The target is a DUF424 domain-containing protein from unclassified Candidatus Micrarchaeota.

Target sequence: MRLPCFKYPLFLLLVVFAKVHERPRPDGSVARVVAICDAGLLGRVLREGDVVVDLSAYRSFYEGERVTAAEVKALLDEESNVNAVGEKAVAALGKFADASCVRRVQGVPMVQVYRV

Starting antibody Fv, with heavy and light chains each numbered sequentially: VH: QVQLVQSGAEVKKPGASVKVSCKASGYTFTNFGISWVRQAPGQGIEWMGWIDTDSGKTNYAQKVQGRVTMTTDRSTSTAYMDLRSLRSDDTAVYYCARDGGFFLFISNPDPGMDVWGQGTTVTVSS VL: DVVMTQSPLSLPVTLGQPASISCRSSQSLLFADIFNNLNWFQQRPGQSPRRLIYKASNRSSGVPDRFSGSGSGTDFTLKISRVEAEDVGFYYCMQDDFRPLTFGGGTKVEIK

Predicted structure:
């Protein structure tokens, strides 16, 4: 049974997009990348020094389902690779990502976790 | 302006070790990883491994697993590749290259070995 | 490991004429229905490799527009629209989609 649909303003809880990308590896296993981005960041280009984060050119990589933090955690498993951009996207990772892996561009936090 | 400068040529005997350095300049060292590759005389290019210069996490090619250690010193913006138990078939030119590594497509310039060192010739002979 | 197969292995060309190099991967390099994680490198005699093309079709900064990349999935092509004397050397494709990173065997371009 799915949880009851609640109508308290979900937009206060659903400010991230998450998209799961899967593909077969040569050994027959499946690689997963979970792309997560604050909804308000899509379409922006962030620049700082030698780093450019182009959320306009790569919009379709992140723009999947609008999800809560709990739903993000449900998408993540021990073998997931993660690409997260934004305060809410990074916060939704919880303990999945070490705070020392957080990088910032124009004050926007981001995390990339690549697991084997 | 972005530059990777490697240490000089080395001549070694079988069984010895070699440590090649790769000093980065012109960019923020911890923003991009470093791949190491080698090219034996008259041969193609073989990837040896990659290091995340921020976390120190490494991934090694199976062929050199157990004989290679890749490290960094962020205070000097320098990466190192240490190859042990050298054999004659380790004779090659060794290159470092700037490489975001994993699927880090949101950084610019786009990773994928965009800047290469000048190469370090390592000769292993008895 | 993903096997990268280049053809031809040797490519004699006439100055000013086009040249074309093929690269085939043993597995699709198309990721997220958006990227082809395929790169092309040039190695002039006595020099380190230089990246020409990334993500199958994007020219690296400072690379002349006579170089172009195309293809998707498993089949990729590097084209030189008009070969110049400085284009002599070896050309390699490389995939950075799967570990280990793997290179094609190379194509020697030379002026006949």
């Amino acid at each position: 049974m799915r949880l009851p649909c609640f109508k308290y303003p979900l937009f206060l809880l659903l400010v991230v997009f998450a998209k799961v990308h899967e593909r077969p590896r040569p050994d027959g296993s499946v690689a997963r990348v979970v792309a997560i981005c604050d909804a308000g960041l899509l379409g922006r280009v962030l620049r700082e020094g030698d780093v450019v984060v182009d959320l306009s050119a790569y919009r379709s990589f992140y723009e999947g389902e609008r999800v809560t933090a709990a739903e993000v955690k449900a998408l993540l498993d021990e073998e997931s690779n993660v690409n997260a951009v934004g305060e809410k996207a990074v916060a939704a990772l919880g303990k999945f990502a070490d705070a020392s892996c957080v990088r910032r561009v124009q004050g926007v936090p981001m995390v990339q976790v690549y697991r084997v | 302006q972005v530059q990777l400068v490697q240490s000089g040529a080395e001549v070694k005997k079988p069984g010895a070790s070699v440590k090649v350095s790769c000093k980065a300049s012109g960019y923020t060292f911890t923003n991009f990883g470093i791949s190491w590759v080698r090219q034996a005389p008259g041969q193609g290019i073989e990837w040896m491994g990659w290091i995340d210069t921020d976390s120190g996490k490494t991934n090694y090619a199976q062929k050199v697993q157990g004989r290679v250690t890749m490290t960094t010193d962020r205070s000097t913006s320098t990466a190192y590749m240490d190859l042990r138990s050298l054999r004659s078939d380790d004779t090659a030119v060794y290159y470092c290259a700037r490489d975001g590594g994993f699927f880090l497509f949101i950084s610019n310039p786009d990773p994928g070995m965009d800047v290469w060192g000048q190469g370090t010739t390592v000769t292993v002979s008895s | 490991d993903v096997v990268m197969t280049q053809s031809p292995l040797s490519l004699p060309v006439t100055l000013g004429q086009p040249a074309s190099i093929s690269c085939r991967s043993s597995q699709s390099l198309l990721f997220a229905d958006i990227f082809n994680n395929l790169n092309w490198f040039q190695q002039r005699p006595g020099q380190s490799p230089r990246r020409l093309i990334y993500k199958a079709s994007n020219r690296s900064s400072g690379v002349p527009d006579r170089f172009s990349g195309s293809g998707s999935g498993t089949d990729f092509t590097l084209k030189i629209s008009r070969v110049e004397a400085e284009d002599v050397g070896f050309y390699y494709c490389m995939q950075d989609d799967f570990r280990p990173l793997t290179f094609g065997g190379g194509t020697k371009v030379e002026i006949k």

All structures and binding effects here are computed predictions that experiments would have to confirm.

## Design 1: light D97N

Provided light D97N is present, the binder's hold on the target is predicted to loosen. In CDR-L3, light Asp97 makes a salt bridge and a backbone hydrogen bond to target Arg23. Asparagine is similar in size but neutral, and it only grazes that arginine, so the missing charge is the likely cause. The starting design remains the template, the best design so far and the one that receives the next edit.

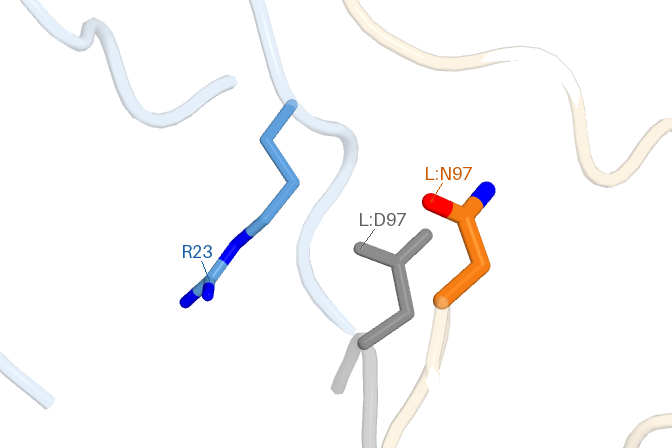
Light D97N beside target Arg23, with the old side chain in gray, the new one in orange and the target in blue. Dashes in these pictures mark polar contacts in a single prediction; only those that persist from model to model count as bonds in the text.

## Design 2: heavy S107N/light F98W

Once heavy S107N/light F98W is made, the binder is expected to grip about as tightly as the template. Heavy position 107 in CDR-H3 makes only glancing contact before and after. In CDR-L3, light Trp98 keeps phenylalanine's contacts with target Arg23, Arg25 and Pro26 and adds Pro24 and Ala31. The pair covers more surface without evident benefit, and neither edit is kept.

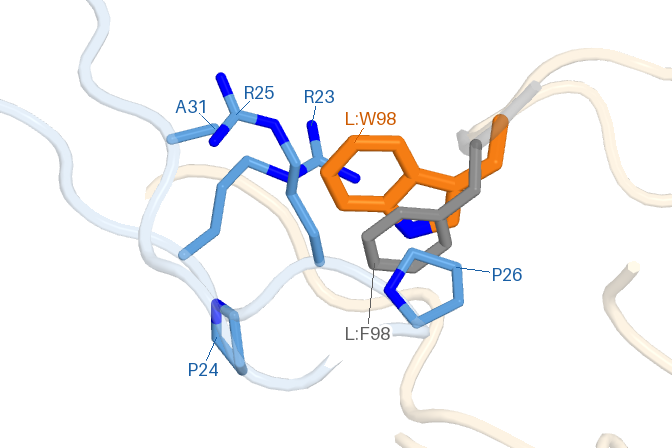
Light F98W with target Arg23, Pro24, Arg25, Pro26 and Ala31.

## Design 3: heavy L104Y

Put simply, heavy L104Y leaves predicted binding about as it was. Both side chains at this CDR-H3 position merely brush target Gln112. Hydrogen bonds appear elsewhere, to target Asp54 and Arg103, while light Arg99 loses its contact with target Tyr114. These shifts bring no net advantage, and the template stands.

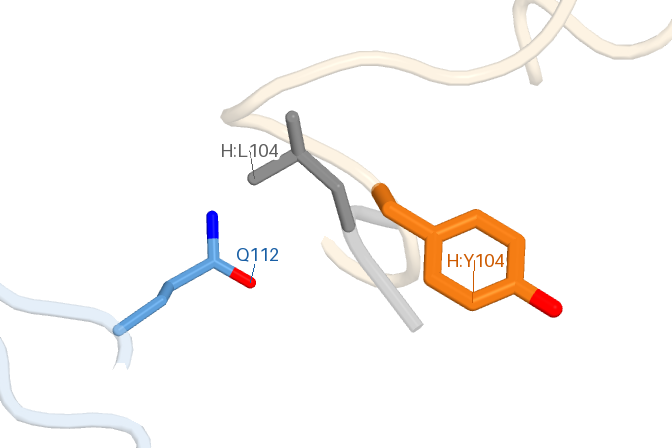
Heavy L104Y beside target Gln112.

## Design 4: light N37E/F98W

With light N37E/F98W present, the binder's modelled hold stays about the same. Light Asn37 in CDR-L1 skims target Arg23, but glutamate finds no stable partner despite its complementary charge. Light Trp98 again adds contact with target Pro24. Neither pairing suggests an advantage for the larger ring, and both edits are dropped.

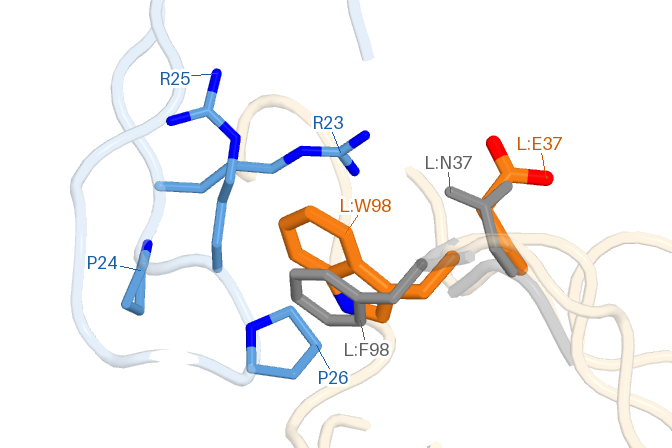
Light N37E/F98W with target Arg23, Pro24, Arg25 and Pro26.

## Design 5: heavy F102S/light F31K

Once heavy F102S/light F31K is made, the predicted grip is far looser than the template's. In the template, heavy Phe102 in CDR-H3 rests against target Tyr114, and light Phe31 in CDR-L1 sits among target His21, Arg23, Val33 and Phe61. The edited binder cannot be placed reliably, so its contacts are unknown. Replacing two rings with polar side chains plausibly costs hydrophobic packing, but this design cannot apportion the loss. Neither edit is kept.

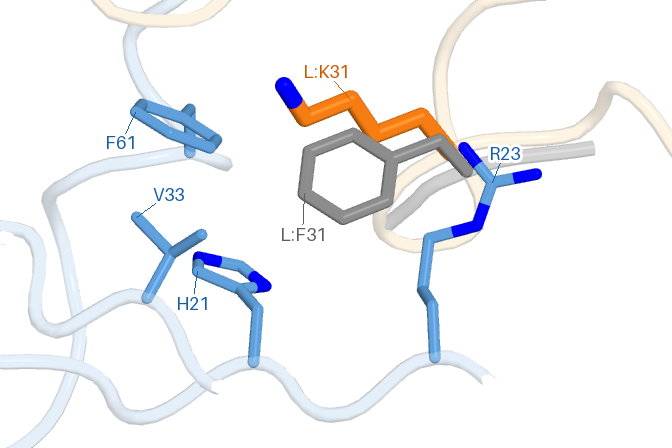
Light F31K with target His21, Arg23, Val33 and Phe61.

## Design 6: heavy D54Y/F102Y

Heavy D54Y/F102Y makes this binder stick more tightly in the prediction. In CDR-H2, heavy Asp54 has a salt bridge to target Arg103. Tyrosine trades it for packing against target Ser100 and Arg103 and a hydrogen bond to the backbone of target Val102. Nearby, heavy Lys57 gains contact with target Cys101.

Heavy Tyr102 lies against target Tyr114 as phenylalanine does, while light Arg99 loses that contact. The new interactions point toward position 54, although the paired edits prevent assigning credit. This design becomes the template.

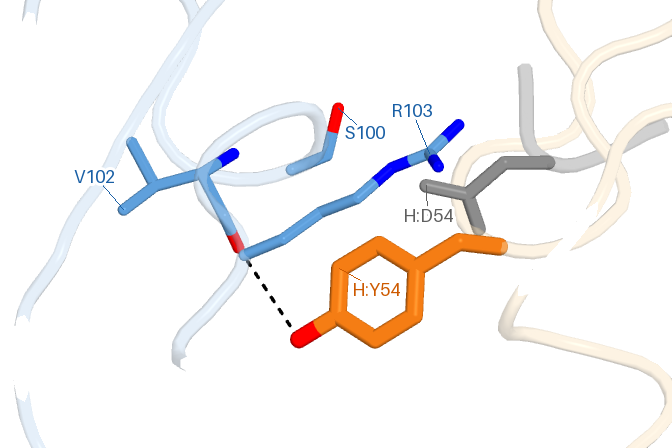
Heavy D54Y with target Ser100, Val102 and Arg103.

## Design 7: heavy Y102L

Provided heavy Y102L is present, the hold is predicted to tighten. Leucine hardly reaches target Tyr114, so an aromatic contact from this position seems dispensable. The backbone hydrogen bond from light Asp97 to target Arg23, seen at the start but absent in the template, returns. A smaller side chain may let the loops settle better, though the local contacts do not explain the gain. The template now carries heavy D54Y/F102L.

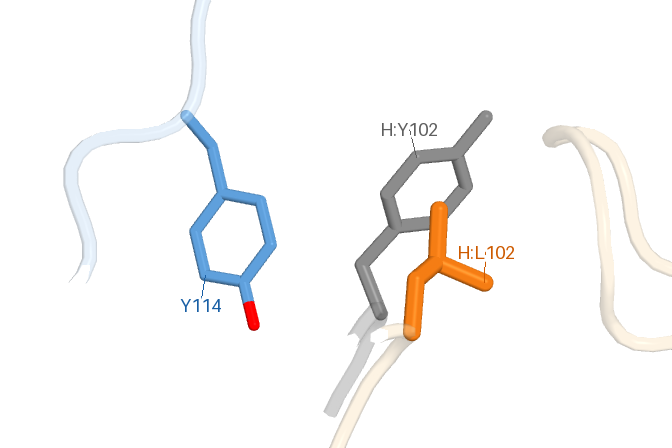
Heavy Y102L beside target Tyr114.

## Design 8: heavy I106G

Once heavy I106G is made, the binder is expected to grip more loosely than the template. Heavy Ile106 in CDR-H3 packs against Val53 on a target strand, whereas glycine only skims that strand. New hydrogen bonds form elsewhere, but the salt bridge from heavy Asp52 to target Arg103 disappears. Lost hydrophobic contact and a more flexible loop are both plausible causes. Isoleucine stays.

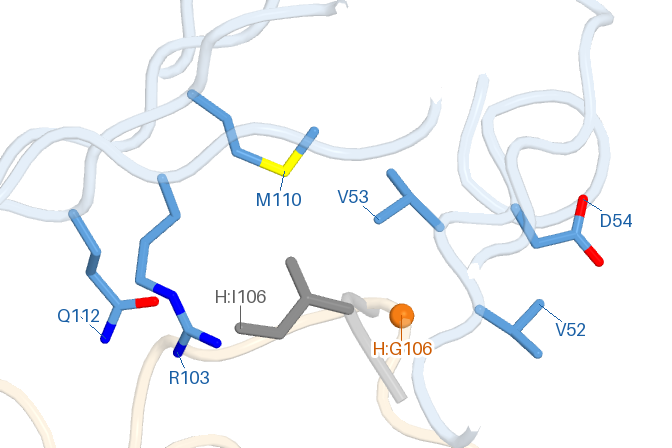
Heavy I106G with target Val52, Val53, Asp54, Arg103, Met110 and Gln112.

## Design 9: light L30R

Put simply, light L30R is predicted to make the binder stick less tightly. Neither leucine nor arginine at this CDR-L1 position touches the target consistently, and nearby light Phe31 and Phe35 even gain contacts. The contacts therefore do not explain the result. Leucine may help support the loop's shape, and the template keeps it.

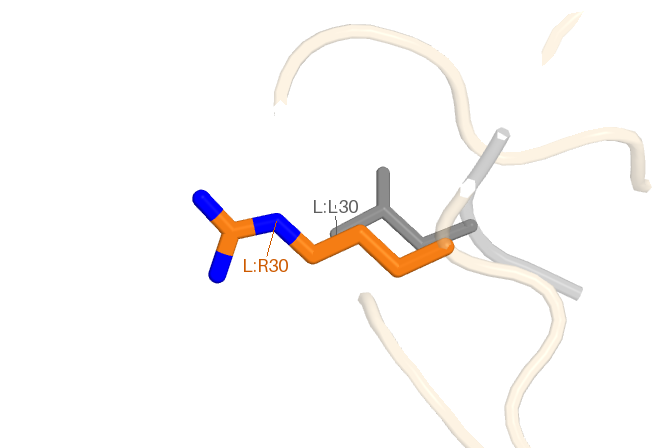
Light L30R, with no target residue near enough to be drawn.

## Design 10: heavy Y54S/F105R

With heavy Y54S/F105R present, the computed hold loosens greatly. In the template, heavy Tyr54 lies along target Cys101, Val102 and Arg103, and heavy Phe105 in CDR-H3 nestles against target Tyr58, Asn83 and Val85. Serine retains only faint contact, and arginine makes none that lasts, perhaps because its charge suits this uncharged patch poorly. Heavy Ser107 and Asn108 also let go of target Val52. Either edit could drive the loss, and both are discarded.

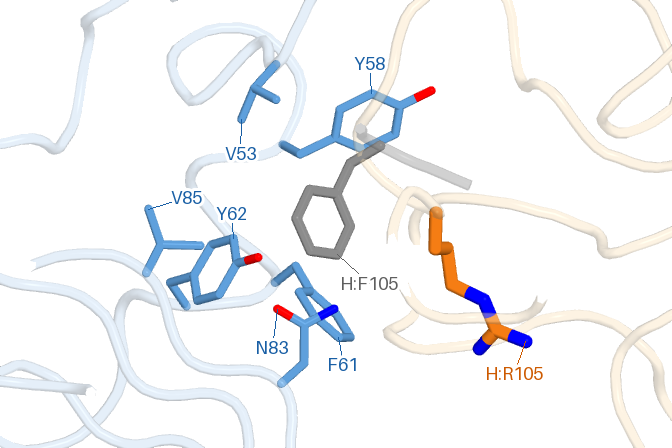
Heavy F105R with target Val53, Tyr58, Phe61, Tyr62, Asn83 and Val85.

## Design 11: heavy N108P

Once heavy N108P is made, the modelled grip is looser than the template's. Heavy Asn108 in CDR-H3 sits against target Val52, which proline scarcely meets. The hydrogen bond between the backbones of heavy Ser107 and target Val52 also goes. Proline restricts backbone geometry, so it probably disturbs how the loop lines up with the target strand. The edit is dropped.

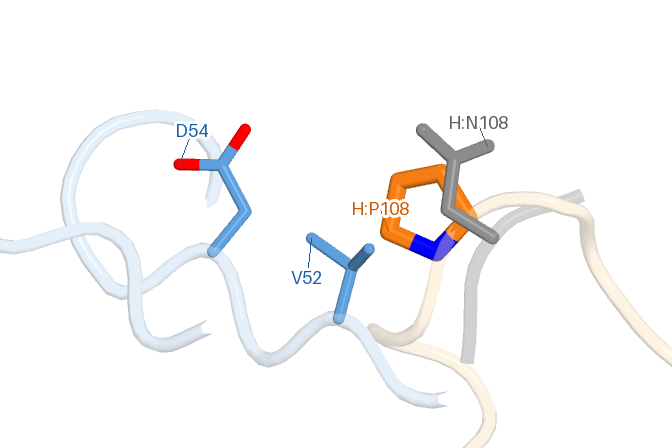
Heavy N108P with target Val52 and Asp54.

## Design 12: heavy Y54S/I106G

Heavy Y54S/I106G makes the binder stick far less tightly in the prediction. Heavy Ser54 hydrogen-bonds to the backbone of target Ser100, and the backbone of heavy Gly106 bonds to target Tyr58, but the packing of both original side chains is gone. Because I106G alone costs less on the same template, Y54S appears to add its own penalty. A small polar residue seems a poor substitute for tyrosine's broad ring, and the template is unchanged.

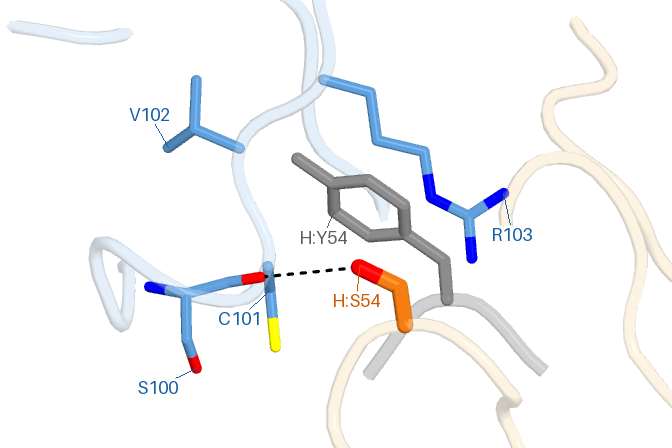
Heavy Y54S with target Ser100, Cys101, Val102 and Arg103.

## Design 13: light F31Q

Provided light F31Q is present, the hold is expected to loosen sharply. Light Phe31 touches both target Arg23 and Phe61, while glutamine keeps only the arginine contact. The heavy Asp52 salt bridge to target Arg103 and the light Asp97 backbone bond to target Arg23 also vanish. This single edit suggests that ring-to-ring packing with target Phe61 matters, which fits the loss in the design containing light F31K. Phenylalanine stays.

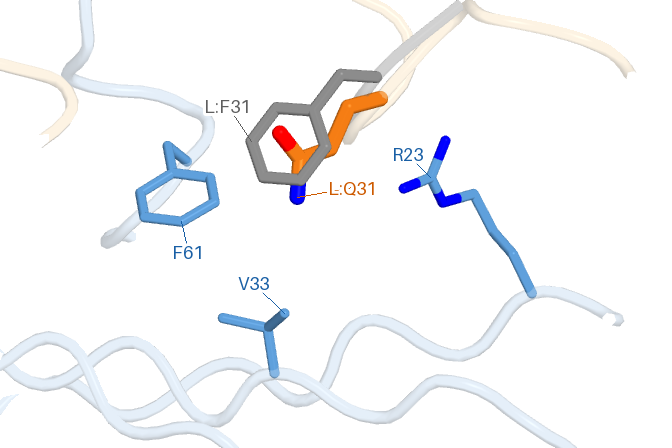
Light F31Q with target Arg23, Val33 and Phe61.

## Design 14: heavy K57L

Once heavy K57L is made, the binder is predicted to grip far more loosely than the template. Heavy Lys57 in CDR-H2 forms a salt bridge with target Asp98 and leans on target Cys101. Leucine, shorter and uncharged, loses the bridge and barely reaches the cysteine. CDR-H3 contacts with target Val52 disappear too. Lysine's reach and charge probably both count, and it is retained.

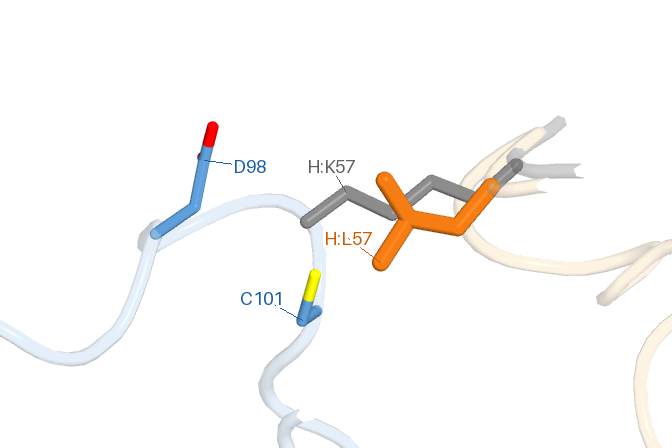
Heavy K57L with target Asp98 and Cys101.

## Design 15: heavy F32K

Put simply, heavy F32K makes predicted binding much weaker. Heavy Phe32 in CDR-H1 packs against target Asp50. Lysine could in principle pair with that acid, yet it makes no stable target contact, and heavy Thr28 loses its backbone hydrogen bond to the same aspartate. Heavy Asp52 and Asn108 lose contacts as well, suggesting that the ring helps position neighbouring loops. The edit is not kept.

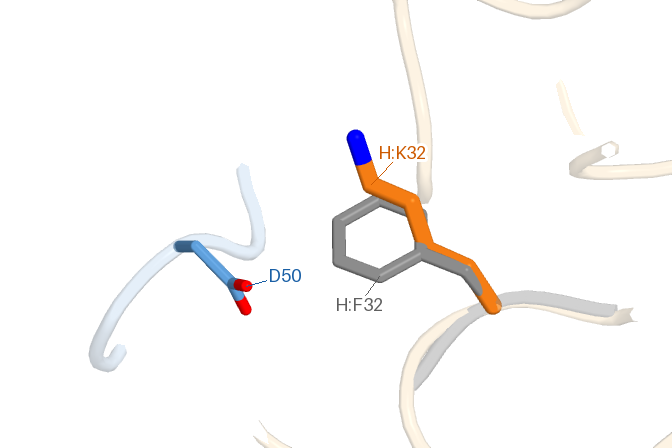
Heavy F32K beside target Asp50.

## The best design and what the target favors

The best overall is design 7, which differs from the start by heavy D54Y/F102L. It is predicted to bind far better than the starting design, with moderate confidence in the modelled interface.

Final sequence: VH: QVQLVQSGAEVKKPGASVKVSCKASGYTFTNFGISWVRQAPGQGIEWMGWIDTYSGKTNYAQKVQGRVTMTTDRSTSTAYMDLRSLRSDDTAVYYCARDGGLFLFISNPDPGMDVWGQGTTVTVSS VL: DVVMTQSPLSLPVTLGQPASISCRSSQSLLFADIFNNLNWFQQRPGQSPRRLIYKASNRSSGVPDRFSGSGSGTDFTLKISRVEAEDVGFYYCMQDDFRPLTFGGGTKVEIK

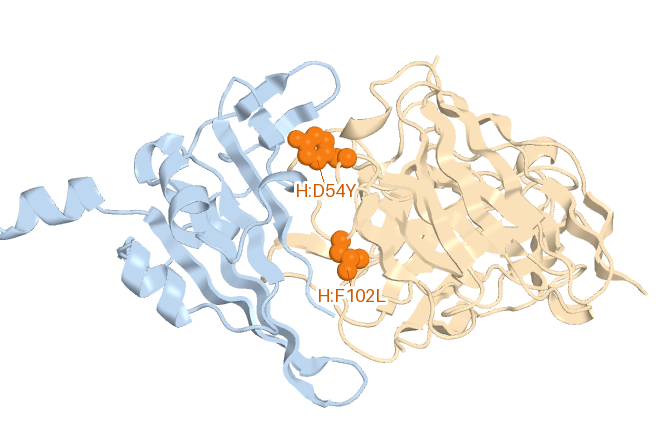
The whole final complex, with the target in pale blue, the binder in pale orange and the heavy D54Y/F102L side chains as orange spheres.

On the heavy chain, the predictions favor a CDR-H2 that combines packing with complementary charge: Tyr54 along target Cys101 to Arg103, flanked by acidic Asp52 for target Arg103 and basic Lys57 for target Asp98. They favor aromatic heavy Phe32 against target Asp50. In CDR-H3, the favored arrangement has hydrophobic Phe105 on target Tyr58, Asn83 and Val85, Ile106 on target Val53, and a backbone at positions 107 and 108 that can follow target Val52. Leucine is preferred to tyrosine at heavy 102. Heavy Phe103 contacts target Val33, Gln112 and Tyr114, though no edit tests it.

On the light chain, the predictions favor aromatic Phe31 against target Arg23 and Phe61, acidic Asp97 for that same arginine, and leucine over arginine at position 30. Either phenylalanine or tryptophan appears acceptable at light 98.

The predictions argue against shrinking heavy Tyr54 or Ile106, replacing interface phenylalanines with polar or charged residues, neutralizing light Asp97 or heavy Lys57, and putting proline at heavy 108. Extra bulk at lightly touching positions such as heavy 104 brings no predicted gain.